A helical minibinder against 8-oxo-dGTP diphosphatase

The surface that the binder covered on this Terrabacteria-group 8-oxo-dGTP diphosphatase combined strands and loops, with aromatic and aliphatic side chains lying close to charged ones. All structures and binding effects described here were predicted by computation, and none should be taken as an experimental finding.

Target sequence: MTEENYAPGQVDVVGAVILANGRVLAARRGASMSLAGYWEFPGGKIELDEDPQAALRREVLEELGCEIEVGPRIETTRHEYSFGTVMFTSFWATIDDGEPIASEHSELRWCTPNELSDLRWAPADLPTVERVRTLLETNST

Starting binder, 84 residues: MSEAEEEYLLELMIVVDFFERGRNEEVGEALLRIVRGYLRDPSEKERAVRELEELARRFPEHAEQLAVFREILERLDEAARRRQ

The predicted pose of the binder on its target:
């Protein structure tokens, strides 16, 4: 019942912060995509009647060819534009099977917390990048 | 490109992404083609506007968002002309 004030044209998107050995996976949007050259966490829209974790597993398998175990939710960020609203929900994840292989992305990169700041992130991902950097730095020395 | 042009282009691409990843994939694909066509030949801005008008007729439920897209495209074009 918290949805009484829907902005017209809301989309719900999920992103996976895939963690391995203290690094997170960043994906660079390919030439065929909007925002080509910007970096993002892999993910996509939540389909009708799909829970966020299922959406994330589906999107990562499609984009990277690997299976992930979806961990805790990191946060949900709200991005309001004059044309609509994007709700971005991010989750920690680990690789359960396979190796990430780019299909539509032009590059994949395993980043330490310090390296995250070196990338040009898609605007919707930026708050989550800052949150993730802080969380990883707190858990390292 | 100038900083203003880069900001307007980013805004256009955020609209495209909004449609491609959620709202209406066919509209998102059309908008991407329109922006790329404009960037390839900015003297053809009127063609981009006509394509947007046709898209708005096909998808009247998105007319408001498409009008926003057109406004940003016009600001991008104006900024490019000022740079010259």

The binder's first helix made most of the initial contacts. Its Ile14, Val15 and Phe18 gathered around target Phe83, its Met13 and Val16 lay against target Ser34, and its Asp17 and Arg21 formed salt bridges with target Arg29 and Glu40, respectively. Each mutant was made from, and compared with, the current lead, initially this design.

By the model's reckoning, E64S+V68I was a stronger binder than the current lead. In the fourth helix, Glu64 had made no steady contact, whereas serine hydrogen-bonded to the backbone of target Tyr6. The larger Ile68 kept valine's contact with target Phe83 and also reached Ser82. Either substitution could have helped, and both were carried forward.

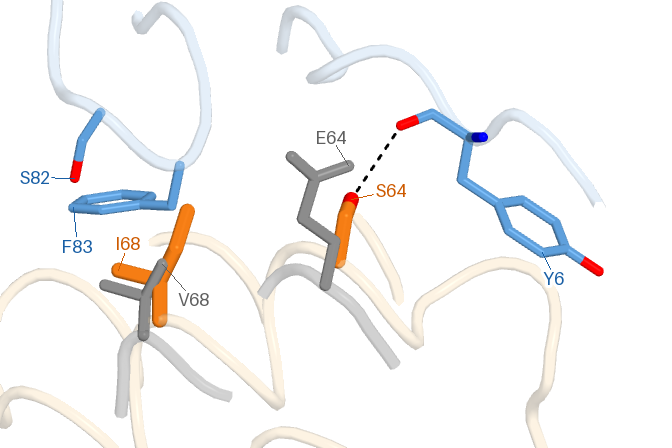
E64S+V68I near target Tyr6, Ser82 and Phe83, with old side chains gray, new ones orange and target residues blue. The close-ups each come from a single predicted structure, whose polar contacts are dashed; the description keeps to bonds found in a majority of the models.

The L10A+E61K mutant showed far poorer predicted binding. Binder Leu10 had rested on target Tyr38 and Pro123, but alanine only grazed Leu35 and Tyr38, probably being too short to cover this patch. In a binder loop, Lys61 also lost glutamate's contact with target Tyr6.

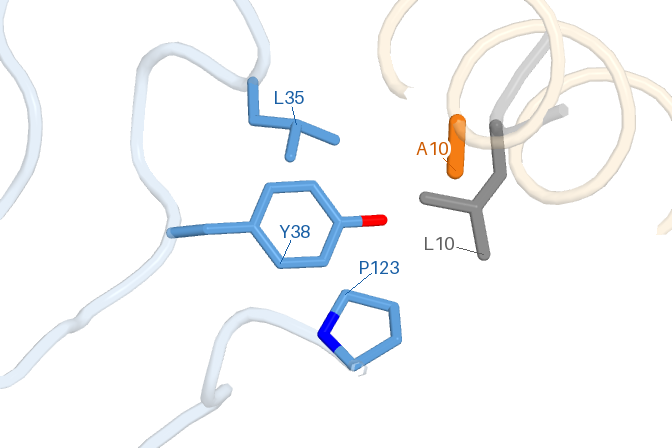
L10A with target Leu35, Tyr38 and Pro123.

V16L+F18L+E61L severely compromised predicted affinity, and the binder could not be placed reliably. Previously, Val16 had touched target Ser34, Glu61 had touched Tyr6, and the Phe18 ring had spanned Gly9, Val11, Phe83 and Gly84. Losing that broad ring was a plausible cause, though not an isolated one.

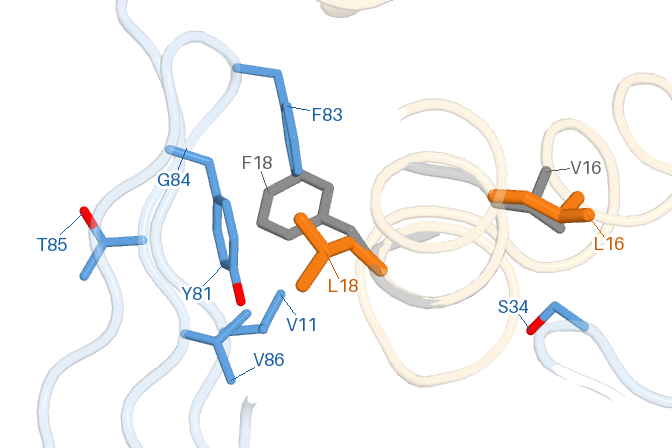
V16L and F18L laid onto the earlier pose, with target Val11, Ser34 and Phe83.

D17Q+L32V yielded a binder expected to grip the target much less firmly. Asp17 had paired with target Arg29, hydrogen-bonded to Ser34 and touched Leu35; neutral glutamine merely brushed them. Binder Glu20 picked up a salt bridge to Arg29, apparently without compensating. In the second helix, Val32 lost contacts that had been marginal for leucine.

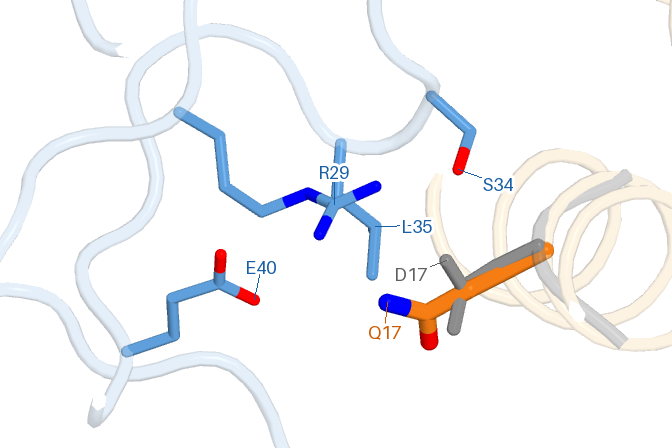
D17Q with target Arg29, Ser34, Leu35 and Glu40.

For G22I+H62I, the predicted advantage went to the current lead by a wide margin. Ile22 reached target Val11 and Val13, gaining contact over glycine, but Ile62 lost histidine's faint touch on Tyr6, and binder Gln65 lost its hydrogen bond to the Phe83 backbone. A branched side chain may have strained the loop at position 22, since glycine allows unusual backbone angles.

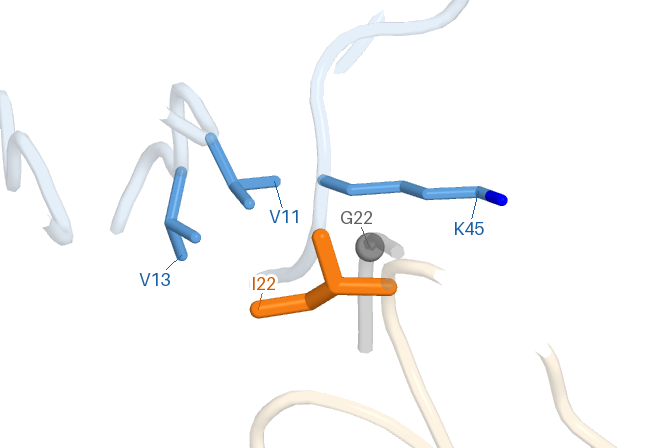
G22I with target Val11, Val13 and Lys45.

E61A+Q65M was, in the model, a much weaker binder. Methionine still lay against target Phe83 but could not reproduce the hydrogen bond from Gln65 to its backbone. Ala61 lost target Tyr6, and packing on Gly9, Leu35 and Ser82 also lapsed, suggesting a wider loosening.

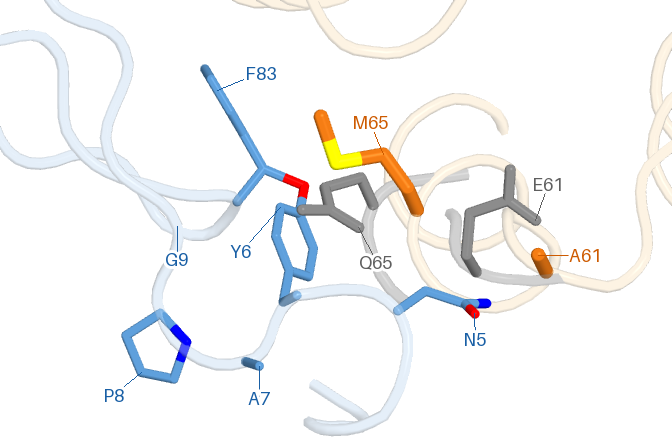
E61A+Q65M with target Tyr6, Gly9 and Phe83.

The I14L+R21L mutant showed much poorer computed binding. Leu14 added target Leu35 to isoleucine's contacts with Tyr81 and Phe83, but Leu21 gave up arginine's salt bridge to Glu40 and found no steady partner. The pose shifted, and binder Glu20 lost its hydrogen bond to target Ser34. New contacts from binder Phe18 and Phe19 apparently did not offset these losses.

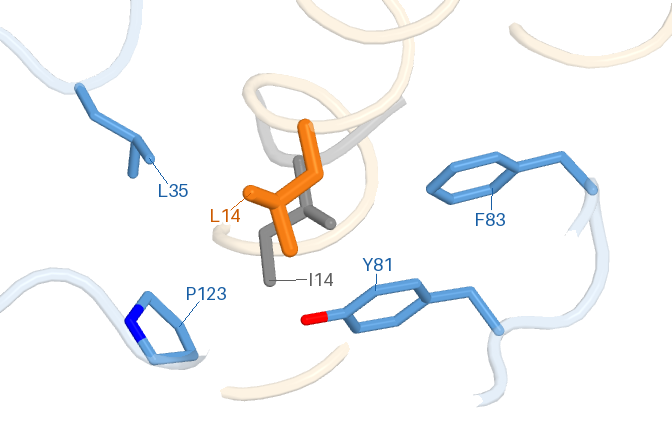
I14L with target Leu35, Tyr81, Phe83 and Pro123.

P60M+E61W+Q65V was predicted to cut affinity sharply. Binder Pro60 and Glu61 had both lain on target Tyr6; Met60 instead met Met1, and Trp61 hardly reached Tyr6. Val65 touched Tyr6 but gave up both of glutamine's interactions with Phe83, again implicating that anchor.

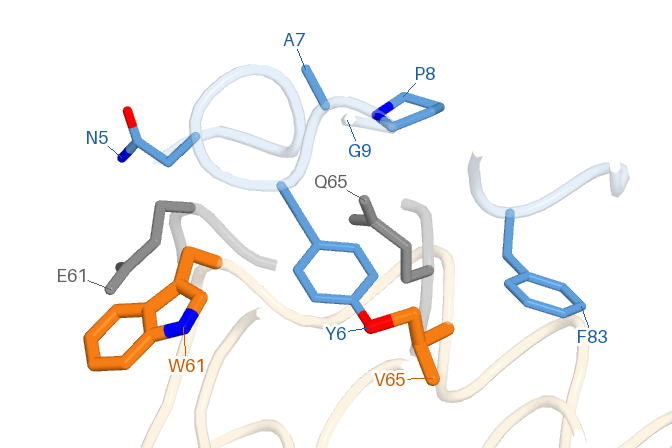
E61W and Q65V with target Tyr6, Pro8 and Phe83.

R21Q+I68V gave a binder modelled as holding the target far less firmly. Gln21 had no steady contact to replace the salt bridge with target Glu40. The binder adopted a different pose, in which Val68 skimmed target Ala31 through Ser34, whereas isoleucine had sat on Ser82 and Phe83. Valine had supported the original pose in the starting design, so the lost charge was the likelier cause.

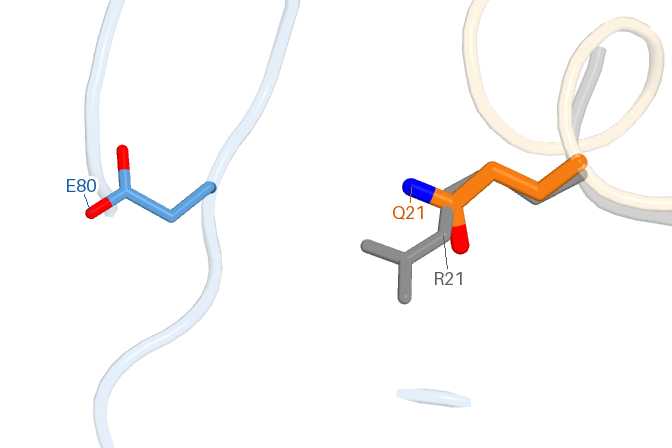
R21Q near target Glu80, with the old binder laid onto the new pose.

With M13I+S64T, predicted binding strongly favored the current lead. Ile13 touched target Ser34 and Leu35 just as methionine had, while Thr64 lost serine's hydrogen bond to Tyr6. Binder Glu25 even gained a salt bridge to target Lys45. The contacts hardly explained so large a drop, although both new residues were beta-branched, a shape that helices tend to disfavor.

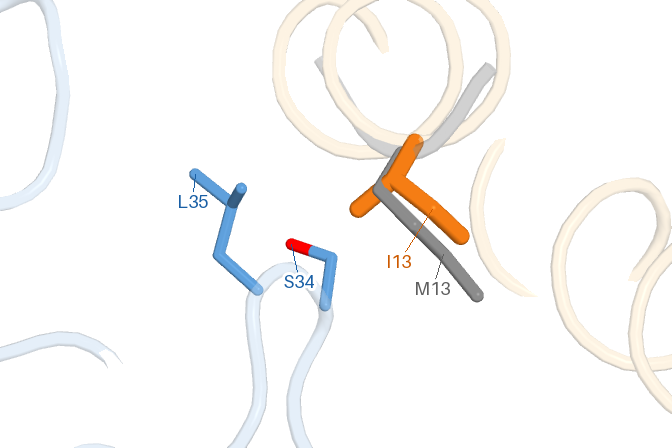
M13I with target Ser34 and Leu35.

By the model's estimate, F18E+L32N was a far weaker binder, and no dependable pose emerged. Glutamate put a charge where the Phe18 ring had covered target Val11 and Phe83, probably at a high cost in desolvation. Binder Leu32 had scarcely met the target, but a polar replacement might have disturbed the binder's own packing.

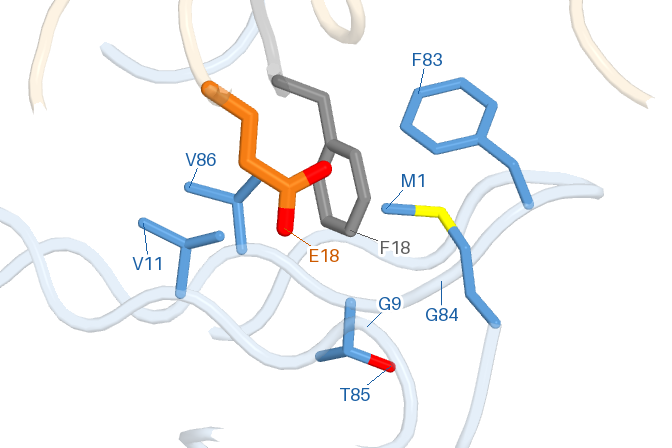
F18E with target Gly9, Val11, Phe83 and Gly84.

The D17R+R21L+R36Q mutant showed better predicted binding. Arg17 gave up aspartate's salt bridge and lay against target Arg29 and Leu35, despite the like charge of the former. Leu21, lacking the bridge to Glu40, now settled on target Val11, Val13, Gly44 and Lys45. Gln36 lost arginine's hydrogen bond to the backbone of target Ala31, but binder Arg23 gained one to Ile46, and Glu25 paired with Lys45.

Leu21 had found no partner in the earlier mutant that retained Asp17, so its fit seemed to depend on its neighbors. One reading was that Arg17 replaced the positive charge removed from position 21, a helical turn away. All three substitutions entered the current lead.

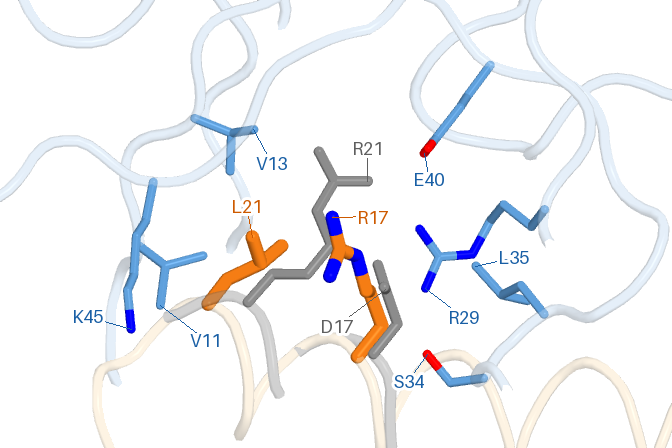
D17R and R21L with target Val11, Val13, Arg29, Leu35 and Glu40.

I14L+E25K left predicted affinity about the same. Leu14 extended isoleucine's packing to target Leu35 and Pro123, while Lys25 forfeited the salt bridge to target Lys45. Binder Arg23 also traded its hydrogen bond to Ile46 for contacts with Gly9 and Val11. Gains and losses may have cancelled, and the current lead was retained.

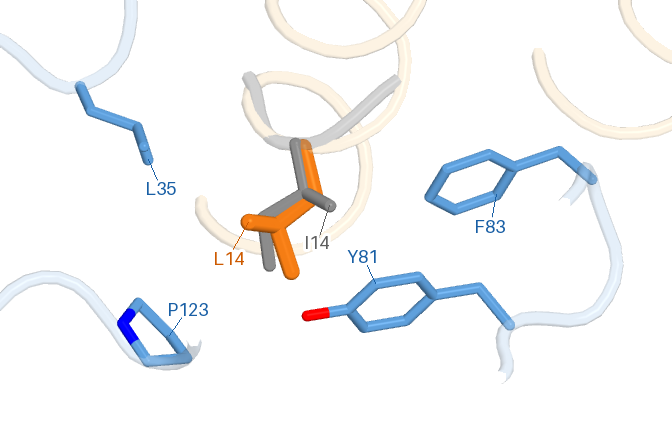
I14L with target Leu35, Tyr81, Phe83 and Pro123.

R17N+F18L+Q65E produced a binder expected to grip much more weakly, and its position was uncertain. The substitutions removed the long arginine beside target Arg29 and Leu35, the ring over Val11 and Phe83, and the amide that bonded to the Phe83 backbone. Glutamate normally cannot donate a hydrogen bond, but any of these changes could have mattered.

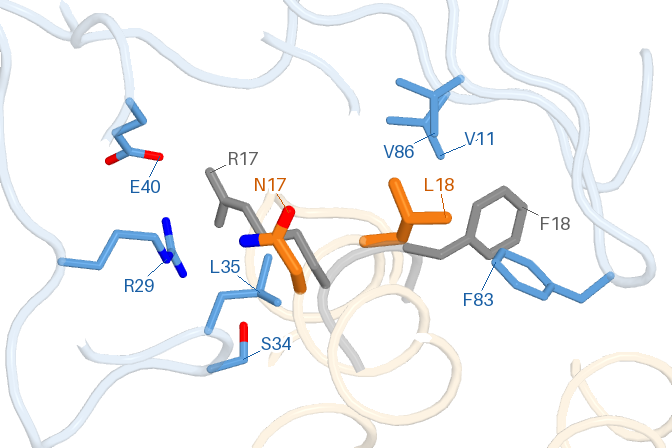
R17N and F18L with target Val11, Arg29, Leu35 and Phe83.

Against R17Y+P60F, the current lead had a large computed advantage, and the mutant could not be positioned with confidence. Binder Pro60 had by then no steady target contact, which cast suspicion on a rigid, neutral tyrosine replacing arginine beside target Arg29 and Leu35. Removing proline could also have altered the binder's loop.

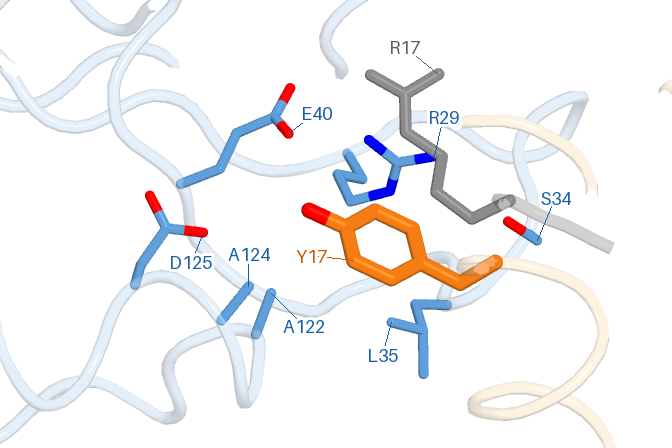
R17Y with target Arg29, Ser34, Leu35 and Glu40.

The model judged V15T+R23M+Q65Y a much weaker binder. Thr15 and Tyr65 still touched target Phe83, but glutamine's hydrogen bond to its backbone vanished, as did the packing of binder Ile68 on it. Met23 lost arginine's hydrogen bond to target Ile46 and salt bridge to Glu47. Contact with Phe83 alone seemed insufficient at position 65.

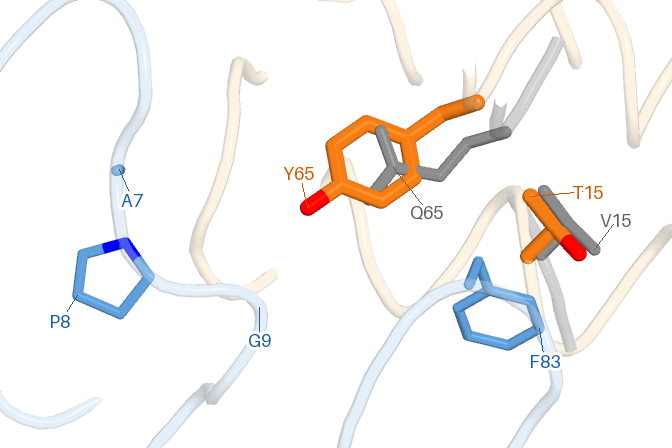
V15T and Q65Y with target Pro8, Gly9 and Phe83.

The F18M+L21Q mutant showed far poorer modelled binding. Met18 covered much of the ring's former site, losing target Gly9 and adding Val86, while Gln21 kept only Val13 of leucine's partners. Binder Arg17 gained a salt bridge to target Glu40, but packing by Gln65 on Phe83 and Ile68 on Ser82 lapsed. A flexible chain and a polar amide probably suited this nonpolar surface less well.

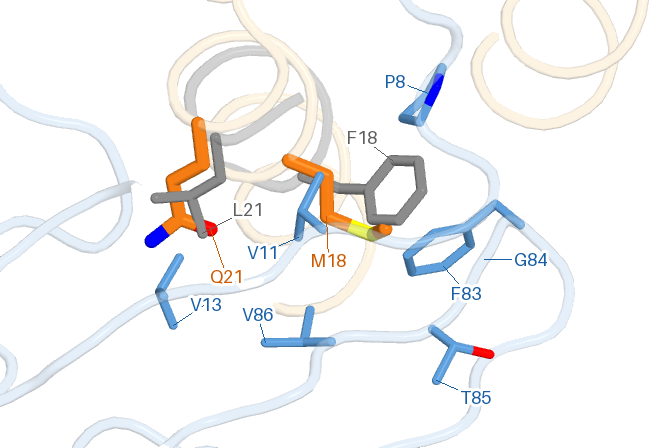
F18M+L21Q with target Val11, Val13, Phe83 and Val86.

I14L+N24S boosted predicted affinity. Leu14 again added target Leu35 and Pro123 to Tyr81 and Phe83, this time with binder Glu25 still paired to target Lys45. Neither asparagine nor serine at loop position 24 made steady contact. The wider packing of leucine was therefore the visible explanation, though an indirect effect of serine remained possible. Both substitutions were kept.

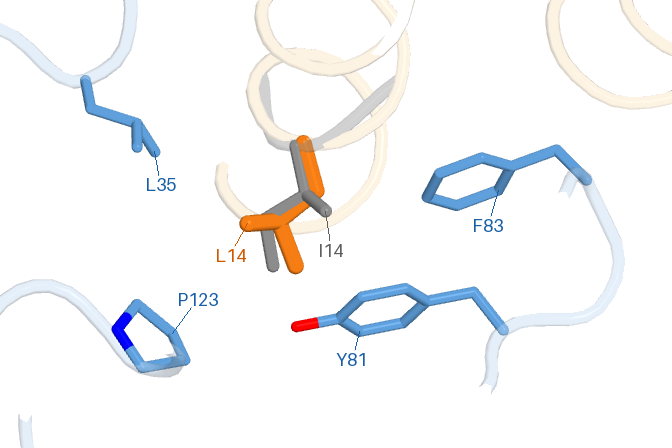
I14L with target Leu35, Tyr81, Phe83 and Pro123.

This mutant was the best design overall, with a confidently modelled interface and far better predicted binding than the start. It carried I14L+D17R+R21L+N24S+R36Q+E64S+V68I.

Final binder: MSEAEEEYLLELMLVVRFFELGRSEEVGEALLRIVQGYLRDPSEKERAVRELEELARRFPEHASQLAIFREILERLDEAARRRQ

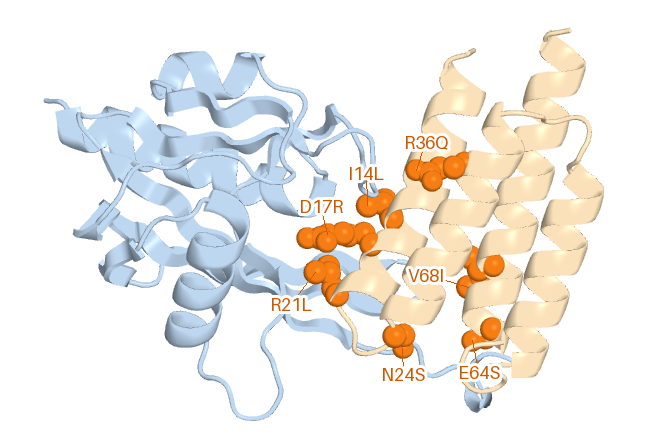
The final complex, with the target pale blue, the binder pale orange and side chains differing from the start as orange spheres.

The predictions favored a nonpolar face on the binder's first helix: Leu10 on target Tyr38 and Pro123, Met13 and Val16 by Ser34, Leu14 between Leu35 and Phe83, aromatic Phe18 across Val11 and Phe83, and Leu21 on Val11 and Val13 when accompanied by Arg17. Binder Val15, Ile68 and Gln65 further enclosed target Phe83, with the glutamine amide bonding to its backbone. Acidic binder residues Glu20 and Glu25 paired with target Arg29 and Lys45, and binder Gly22 bonded to Lys45 through the backbone. The early bond from binder Ser64 to target Tyr6 was no longer among the final contacts.

The predictions disfavored mutants that replaced Phe18 or Gln65, shortened Leu10, enlarged Gly22, or placed a neutral residue at position 17 or glutamine at 21. Because substitutions always came in groups, these preferences remained inferences, firmest where several different replacements agreed.